# Fitting an antibody to a Lin0512 family protein

How can one binding surface satisfy both oily and charged neighbours? This site, on a Lin0512 family protein from Thermococci, mixes leucines and prolines, which favor burial, with acidic and basic side chains, which need water or polar partners.

Target, possibly one domain of the protein: MKVSEWRRYVIEIGMGIDQHGQDPTKAAIKAIKDAITRVCTVGLLELFELDLERDIKAEILIGVPYSQRVNIEKVKEVIPLPCEKVVKIVEGGLKGPGIALKEFGDKTNEILVAIAFITLYVRR

Starting antibody Fv: VH: QVQLKESGPGLVAPSQSLSITCTVSGFSFTKLMVSWIRQPPGKGLEWLGVIFRRGYPKYNSAFLSRLSISKDNSKSQVFLKMNSLQTDDTAIYYCVRFRYTGETVWGAGTTVTVSS VL: DVLMTQTPLSLPVSLGDQASISCRSSQSLLLGFIGDLLEWYLQKPGQSPQLLIYKASDRASGVPDRFSGSGSGTDFTLKINRVEAEDLGLYYCFQGLRSPKTFGGGTKLEIK

Backbone model:
Amino acid sequence: MKVSEWRRYVIEIGMGIDQHGQDPTKAAIKAIKDAITRVCTVGLLELFELDLERDIKAEILIGVPYSQRVNIEKVKEVIPLPCEKVVKIVEGGLKGPGIALKEFGDKTNEILVAIAFITLYVRR
Amino acid sequence: QVQLKESGPGLVAPSQSLSITCTVSGFSFTKLMVSWIRQPPGKGLEWLGVIFRRGYPKYNSAFLSRLSISKDNSKSQVFLKMNSLQTDDTAIYYCVRFRYTGETVWGAGTTVTVSS
Amino acid sequence: DVLMTQTPLSLPVSLGDQASISCRSSQSLLLGFIGDLLEWYLQKPGQSPQLLIYKASDRASGVPDRFSGSGSGTDFTLKINRVEAEDLGLYYCFQGLRSPKTFGGGTKLEIK
């Protein structure tokens, strides 16, 4: 086989909360952004001599309540990576207790919590 | 530390091919990626392409049909070849090691003039 | 291709003035775990470009603190607090995120 093998490089986990409006897309986006800020840069020195577009790929798994209502294209747009990305959104996360405030756009008293896993793969 | 030096033909006739050699000295040649940049007289900087540490090149699509980048690890050299030169290919040609951690190194450049 | 638009094209100054150069990219330059892959270069006559700023705001080694970079995403600025004679020349912004890597059109900093 002539193709370089992909190696799992780093896994990061993020959490996103949508307190009002019960918007699973916003919760998912916040979870992705949280995961990105947690990435440790110590192991990333190897990436500096790689093709950031071709030699890295990302798998993004998001669990969120009301996952079927997520605008997946909006979620994909906010991922700040130039590489190939695979995004999978599944039912998950938590519905937490909140206070419904109509002036903030609430439809229920639920707080939505999303969890995101970002796995980076590198080939050499 | 890392130093880059271009060596080229100086003068080339139109329609002929250009060959430029970038000789790399210092640390870890086999691990480096090297880019080629040119600057026509009185004009801006133009990225031509790169060769990655595995020897895989990537080209600016504007030059894809006539540009070839390769390397020889045993000599610590990167090669730029460009076919079908015209007068507007007259430029200073640079090899560059870009690093987004601030350790970018440029060669001094080699002037190539395409003229009858 | 990522288009890099610099303004102004020519910036006449007196020594001691502040100078400000703008660079806009057609796409976000943010690499999520590194920062914005935006660089500023100065090219003095007869020389190779020299790196001033990397990651939009980090000063390269040996660059005086009168140089500062700012901005994020698509809008970036280079500032020079008190222009000195050695600062005159051509300034370029550069994006290193996407191939082909691209430069701005340049800004000539020159004496009035």

All structures and outcomes here are computed, and none has been confirmed by experiment. Antibody residues carry HC (heavy chain) or LC (light chain), numbered sequentially along each chain; unprefixed residues belong to the target.

## LC CDR1 and the HC aromatics

Problem 1. LC L31, in CDR1, only grazes L52 and P80–P82. How does LC L31F stack up against the starting design on predicted binding?

Solution. Ahead, becoming the running best. LC F31 packs against T41, L44, L45, L52, I56, L81 and P82, and its backbone hydrogen-bonds to T41. The larger ring probably fills a hydrophobic hollow.

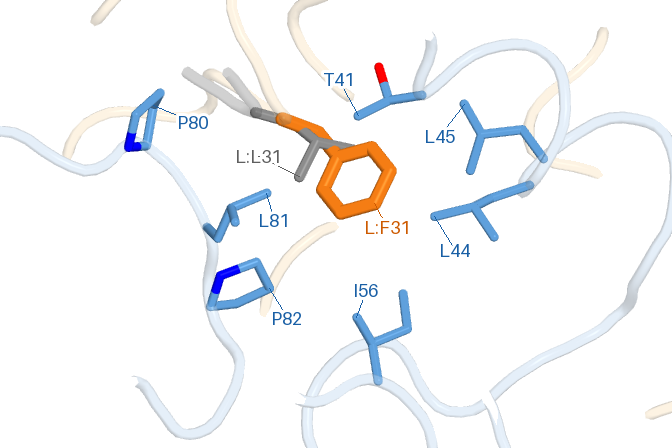
LC L31F near T41, L45 and L81, with the old side chain gray, the new orange and target residues blue. Only one of the repeated predictions is pictured each time, with dashes for its possible hydrogen bonds; the text goes by what most predictions agree on, which may be fewer bonds.

Problem 2. HC F52 (CDR2) rests on L50 and D51, and HC Y100 (CDR3) on L45 and L52. Claim: HC F52Y/Y100V improves predicted binding. Agree or disagree?

Solution. Disagree; it's about equal and is not kept. HC Y52 touches the same residues, while HC V100 has no stable contact, suggesting that ring is dispensable here.

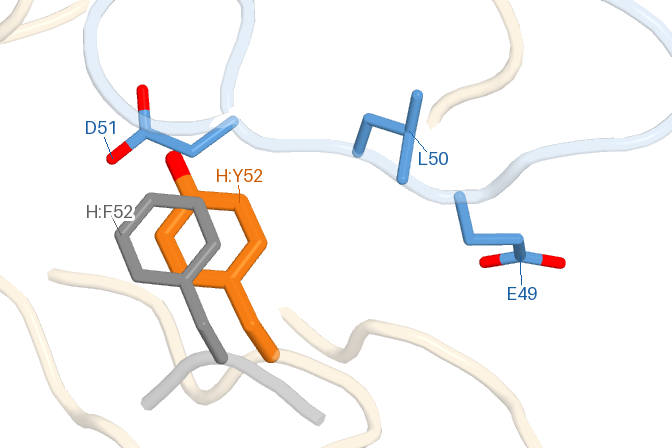
HC F52Y beside L50 and D51.

Problem 3. LC F31 occupies the hollow, and LC F33 lies against K33, I36 and T37. Real talk, is LC F31L/F33D bad news for binding?

Solution. Yes, predicted binding suffers badly. No reliable pose emerges. Shrinking LC F31 is a plausible cause, but the accompanying charge prevents separating the swaps.

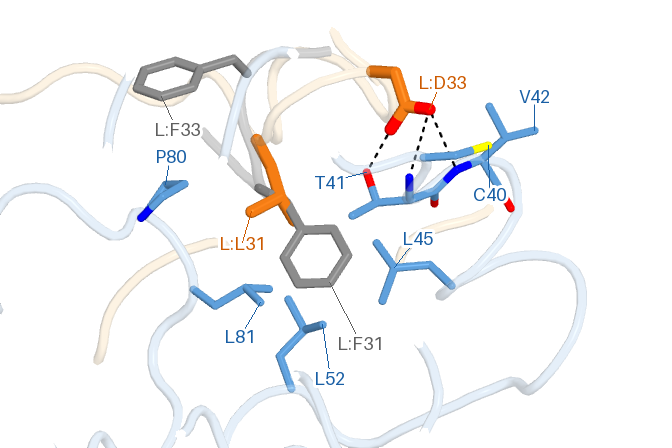
LC F31L/F33D near T41, L45 and L81.

Problem 4. HC Y56 (CDR2) hydrogen-bonds to D51 and touches R54, while LC F31 sits in its hollow. How does HC Y56H with LC F31I compare with the running best?

Solution. Far behind in predicted binding. The pose shifts. HC H56 keeps the hydrogen bond, but LC I31 reaches only P80 and L81, suggesting that a branched side chain cannot replace the ring.

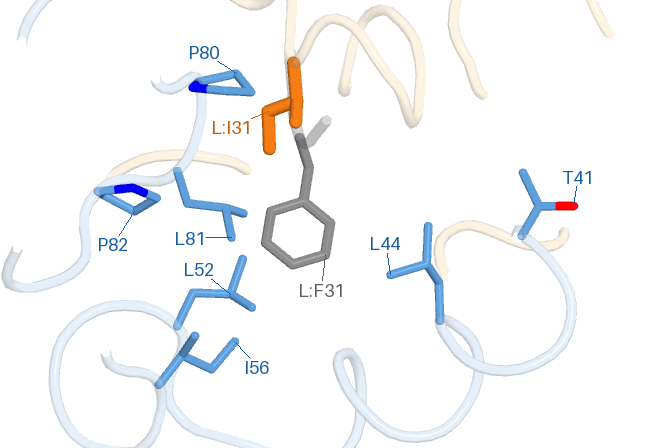
LC F31I near T41, L44, L52 and L81.

## Around the acidic loop

Problem 5. HC R99 (CDR3) forms a salt bridge with E49 and hydrogen-bonds to the E46 backbone; LC L97 (CDR3) touches P82. Claim: HC R99F with LC L97R binds better. Agree or disagree?

Solution. Disagree; it is predicted to bind far worse, with no dependable pose. Removing a charge partner for E49 could hurt, as could placing a charge against P82.

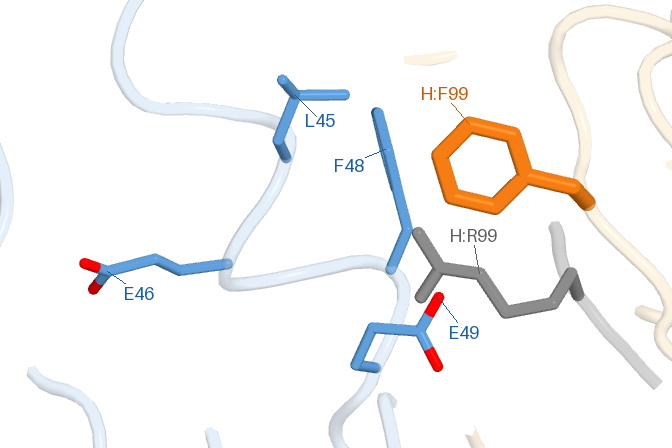
HC R99F near E46 and E49.

Problem 6. HC Y56 contacts D51 and R54; LC R98 (CDR3) touches P82. Is HC Y56E with LC R98V bad news for binding?

Solution. No, the prediction is neutral, and the running best stands. HC E56 trades the D51 hydrogen bond for a salt bridge with R54, perhaps an even exchange. LC V98 still touches P82.

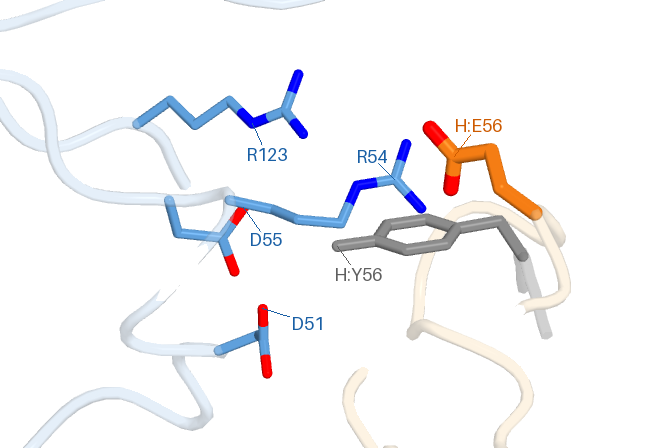
HC Y56E near D51 and R54.

Problem 7. HC F52 rests on L50 and D51, HC Y56 contacts D51 and R54, and HC R97 (CDR3) pairs with E49. Where does HC F52K/Y56T/R97K stand against the running best?

Solution. Far behind in predicted binding. With no trustworthy pose, contacts cannot explain why. Losing aromatic packing while altering the E49 partner may be too much at once.

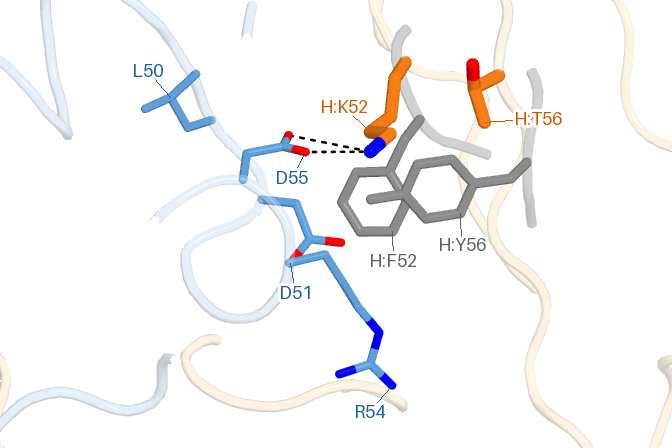
HC F52K/Y56T near L50, D51 and R54.

## The LC loops around P80 and P82

Problem 8. LC F33 lies against K33, I36 and T37, and LC L97 against P82. Claim: LC F33D/L97Y is the better binder. Agree or disagree?

Solution. Agree, it is predicted to bind better and becomes the running best. LC Y97 packs against L81 and P82 and hydrogen-bonds to the L81 backbone, while LC D33 only brushes the target. Tyrosine plausibly supplies the gain, though it is not isolated. Tolerance of aspartate here also points toward LC F31L as trial 3's problem.

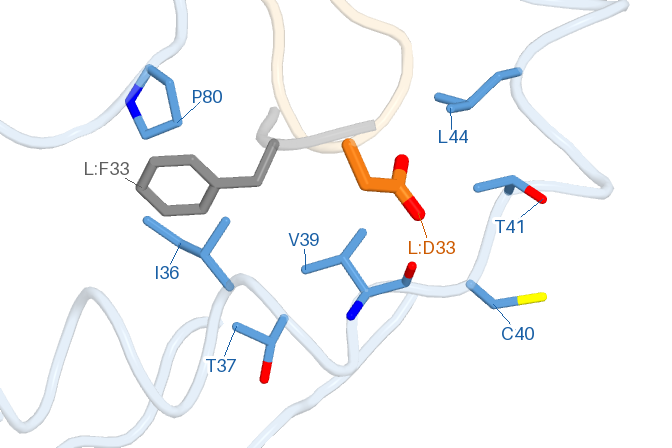
LC F33D near T37, V39 and T41.

Problem 9. In CDR1, LC L30 touches P80, and LC G32 hydrogen-bonds to it backbone to backbone. Does LC L30K/G32S spell trouble for binding?

Solution. No, predicted binding is about unchanged, and neither swap is kept. Both contacts survive, probably because lysine's hydrocarbon stem can pack and serine offers the same backbone.

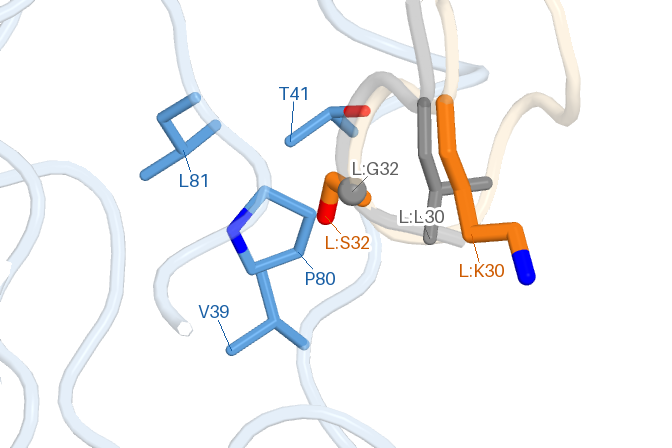
LC L30K/G32S near P80 and L81.

## The polar rim

Problem 10. HC L32, in CDR1, barely reaches E49. How does HC L32I stack up against the running best?

Solution. Roughly level in predicted binding, so it is not adopted. Isoleucine packs against E49, but hydrocarbon contact with a charged residue probably adds little.

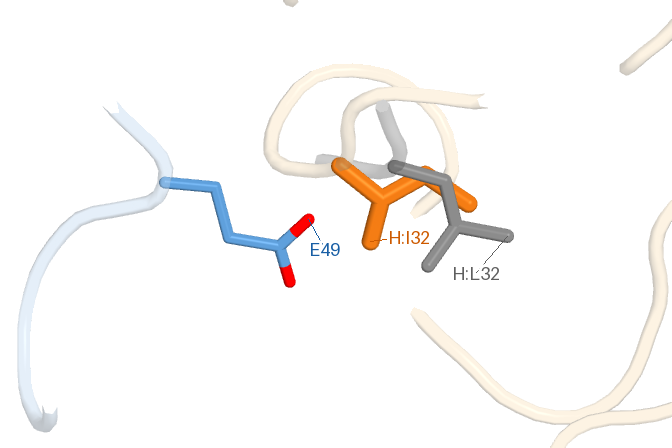
HC L32I beside E49.

Problem 11. HC F52 rests on L50 and D51; HC K58 (CDR2) forms salt bridges with D51 and E53. Claim: HC F52S/K58P binds better. Agree or disagree?

Solution. Disagree; the prediction is about equal, and the running best stays. HC S52 grazes D51, and HC P58 touches R54 without the salt bridges. New packing from HC M33 onto L50 and D51 may compensate.

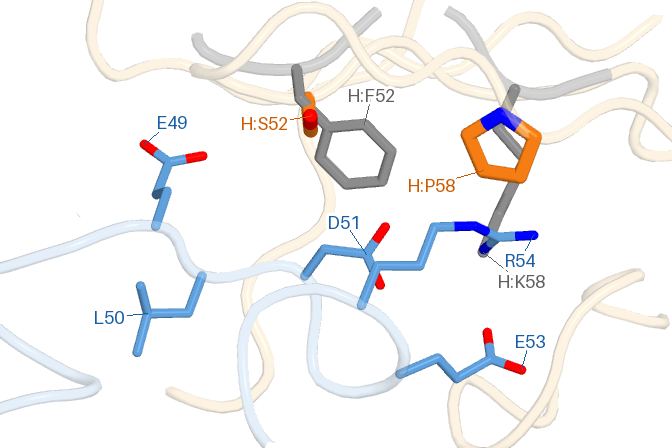
HC F52S/K58P near L50, D51, E53 and R54.

Problem 12. HC K58 pairs with D51 and E53; LC I34 (CDR1) touches L44 and F48. Real talk, is HC K58R with LC I34D bad news?

Solution. No, good news: predicted binding rises, and both swaps carry forward. HC R58 keeps the salt bridges and packs against R54 despite their like charges, while LC D34 makes no stable contact in this model. Arginine's broad, flat tip may help, but the credit is uncertain.

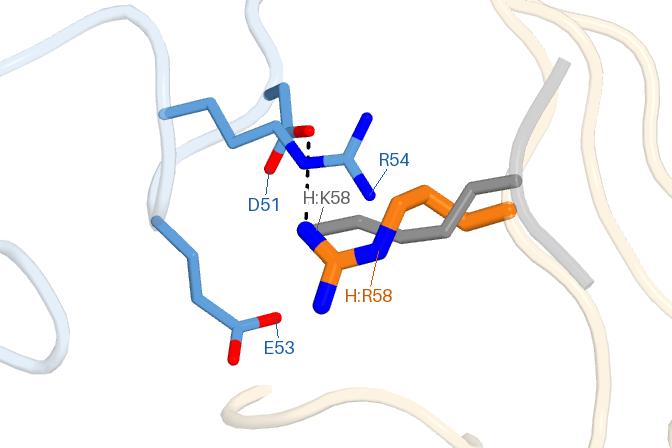
HC K58R near D51, E53 and R54.

Problem 13. HC L32 grazes E49, HC R53 (CDR2) sits near the positive R124, and LC S99 (CDR3) hydrogen-bonds to E53 through backbone and side chain. How does HC L32I/R53T with LC S99T compare with the running best?

Solution. Ahead in predicted binding, so it takes over. HC I32 packs against E49, HC T53 barely meets it, and LC T99 keeps only the backbone bond. Since HC L32I alone was neutral, relief of repulsion from R124 is a reasonable guess.

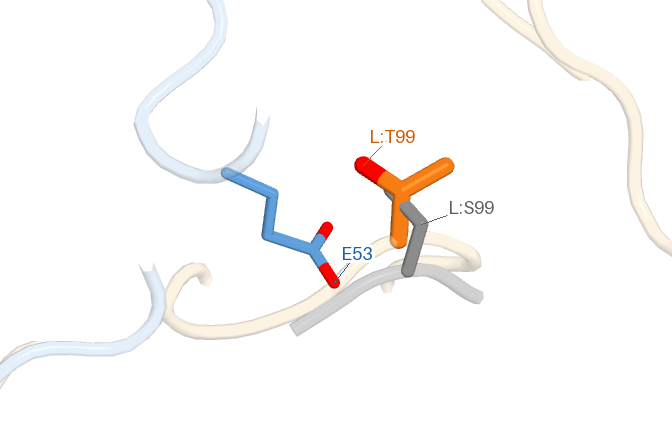
LC S99T beside E53.

Problem 14. Neither HC T30 (CDR1) nor HC G102 (CDR3) steadily touches the target. Claim: HC T30S/G102E binds better. Agree or disagree?

Solution. Disagree; predicted binding is about equal, and neither swap is kept. The replacements also lack stable contacts, which likely explains the indifference.

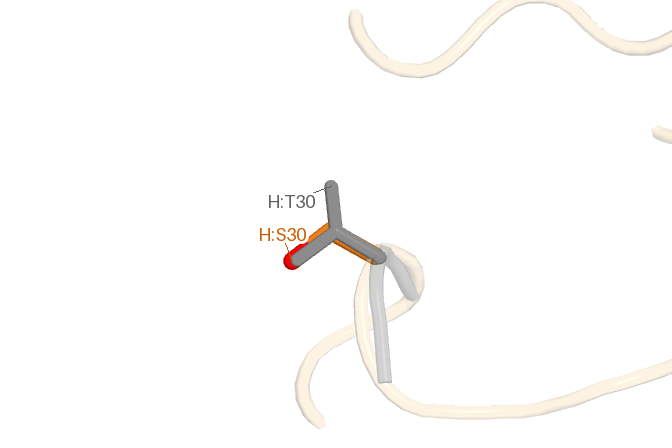
HC T30S, with no target residue close enough to draw.

Problem 15. HC T101 (CDR3) touches L45 and E46. In the running best, LC D34 now hydrogen-bonds to T41 and V42. Is HC T101D with LC D34E bad news for binding?

Solution. No, it's neutral in the prediction and is not adopted. HC D101 touches only E46, while LC E34 keeps hydrogen bonds to T41 and V42 and reaches L45. Small gains and losses may cancel.

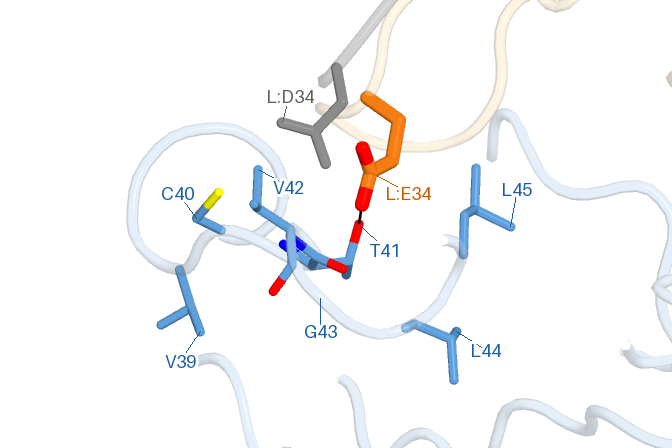
LC D34E near T41, V42 and L45.

## The whole interface

The best design comes from trial 13. It carries HC L32I/R53T/K58R and LC L31F/F33D/I34D/L97Y/S99T, and is predicted to bind far better than the start, with a confidently modelled interface.

Final sequence: VH: QVQLKESGPGLVAPSQSLSITCTVSGFSFTKIMVSWIRQPPGKGLEWLGVIFTRGYPRYNSAFLSRLSISKDNSKSQVFLKMNSLQTDDTAIYYCVRFRYTGETVWGAGTTVTVSS VL: DVLMTQTPLSLPVSLGDQASISCRSSQSLLFGDDGDLLEWYLQKPGQSPQLLIYKASDRASGVPDRFSGSGSGTDFTLKINRVEAEDLGLYYCFQGYRTPKTFGGGTKLEIK

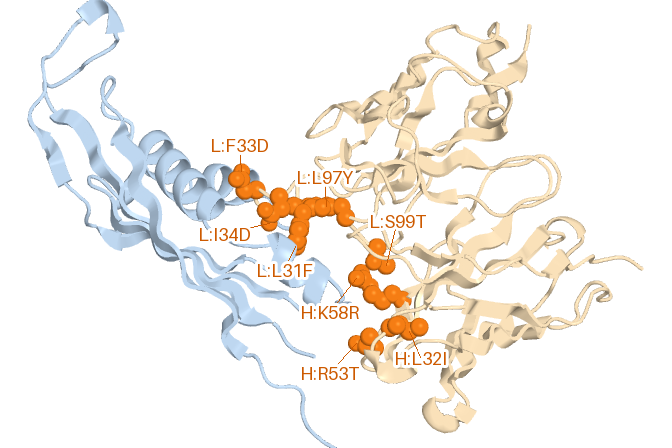
The final complex, with the target pale blue, the antibody pale orange and changed side chains as orange spheres.

The predictions favor phenylalanine at LC 31, filling the hollow among L45, L52, L81 and P82; this is the only gain traced to a single swap. With less certainty, they favor tyrosine at LC 97 against L81 and P82, and an acidic hydrogen-bond acceptor at LC 34 facing T41 and V42.

At the acidic loop, they favor keeping HC R97 and HC R99 against E49. Arginine at HC 58 suits D51 and E53, though a variant without that charge holds level. A small neutral residue at HC 53 avoids repulsion from R124. HC 52, HC 100 and LC 30 appear more forgiving.

The changes to avoid, judging from combined swaps, are shrinking LC F31, removing the HC R99 charge while placing arginine against P82, and replacing HC F52, HC Y56 and HC R97 together.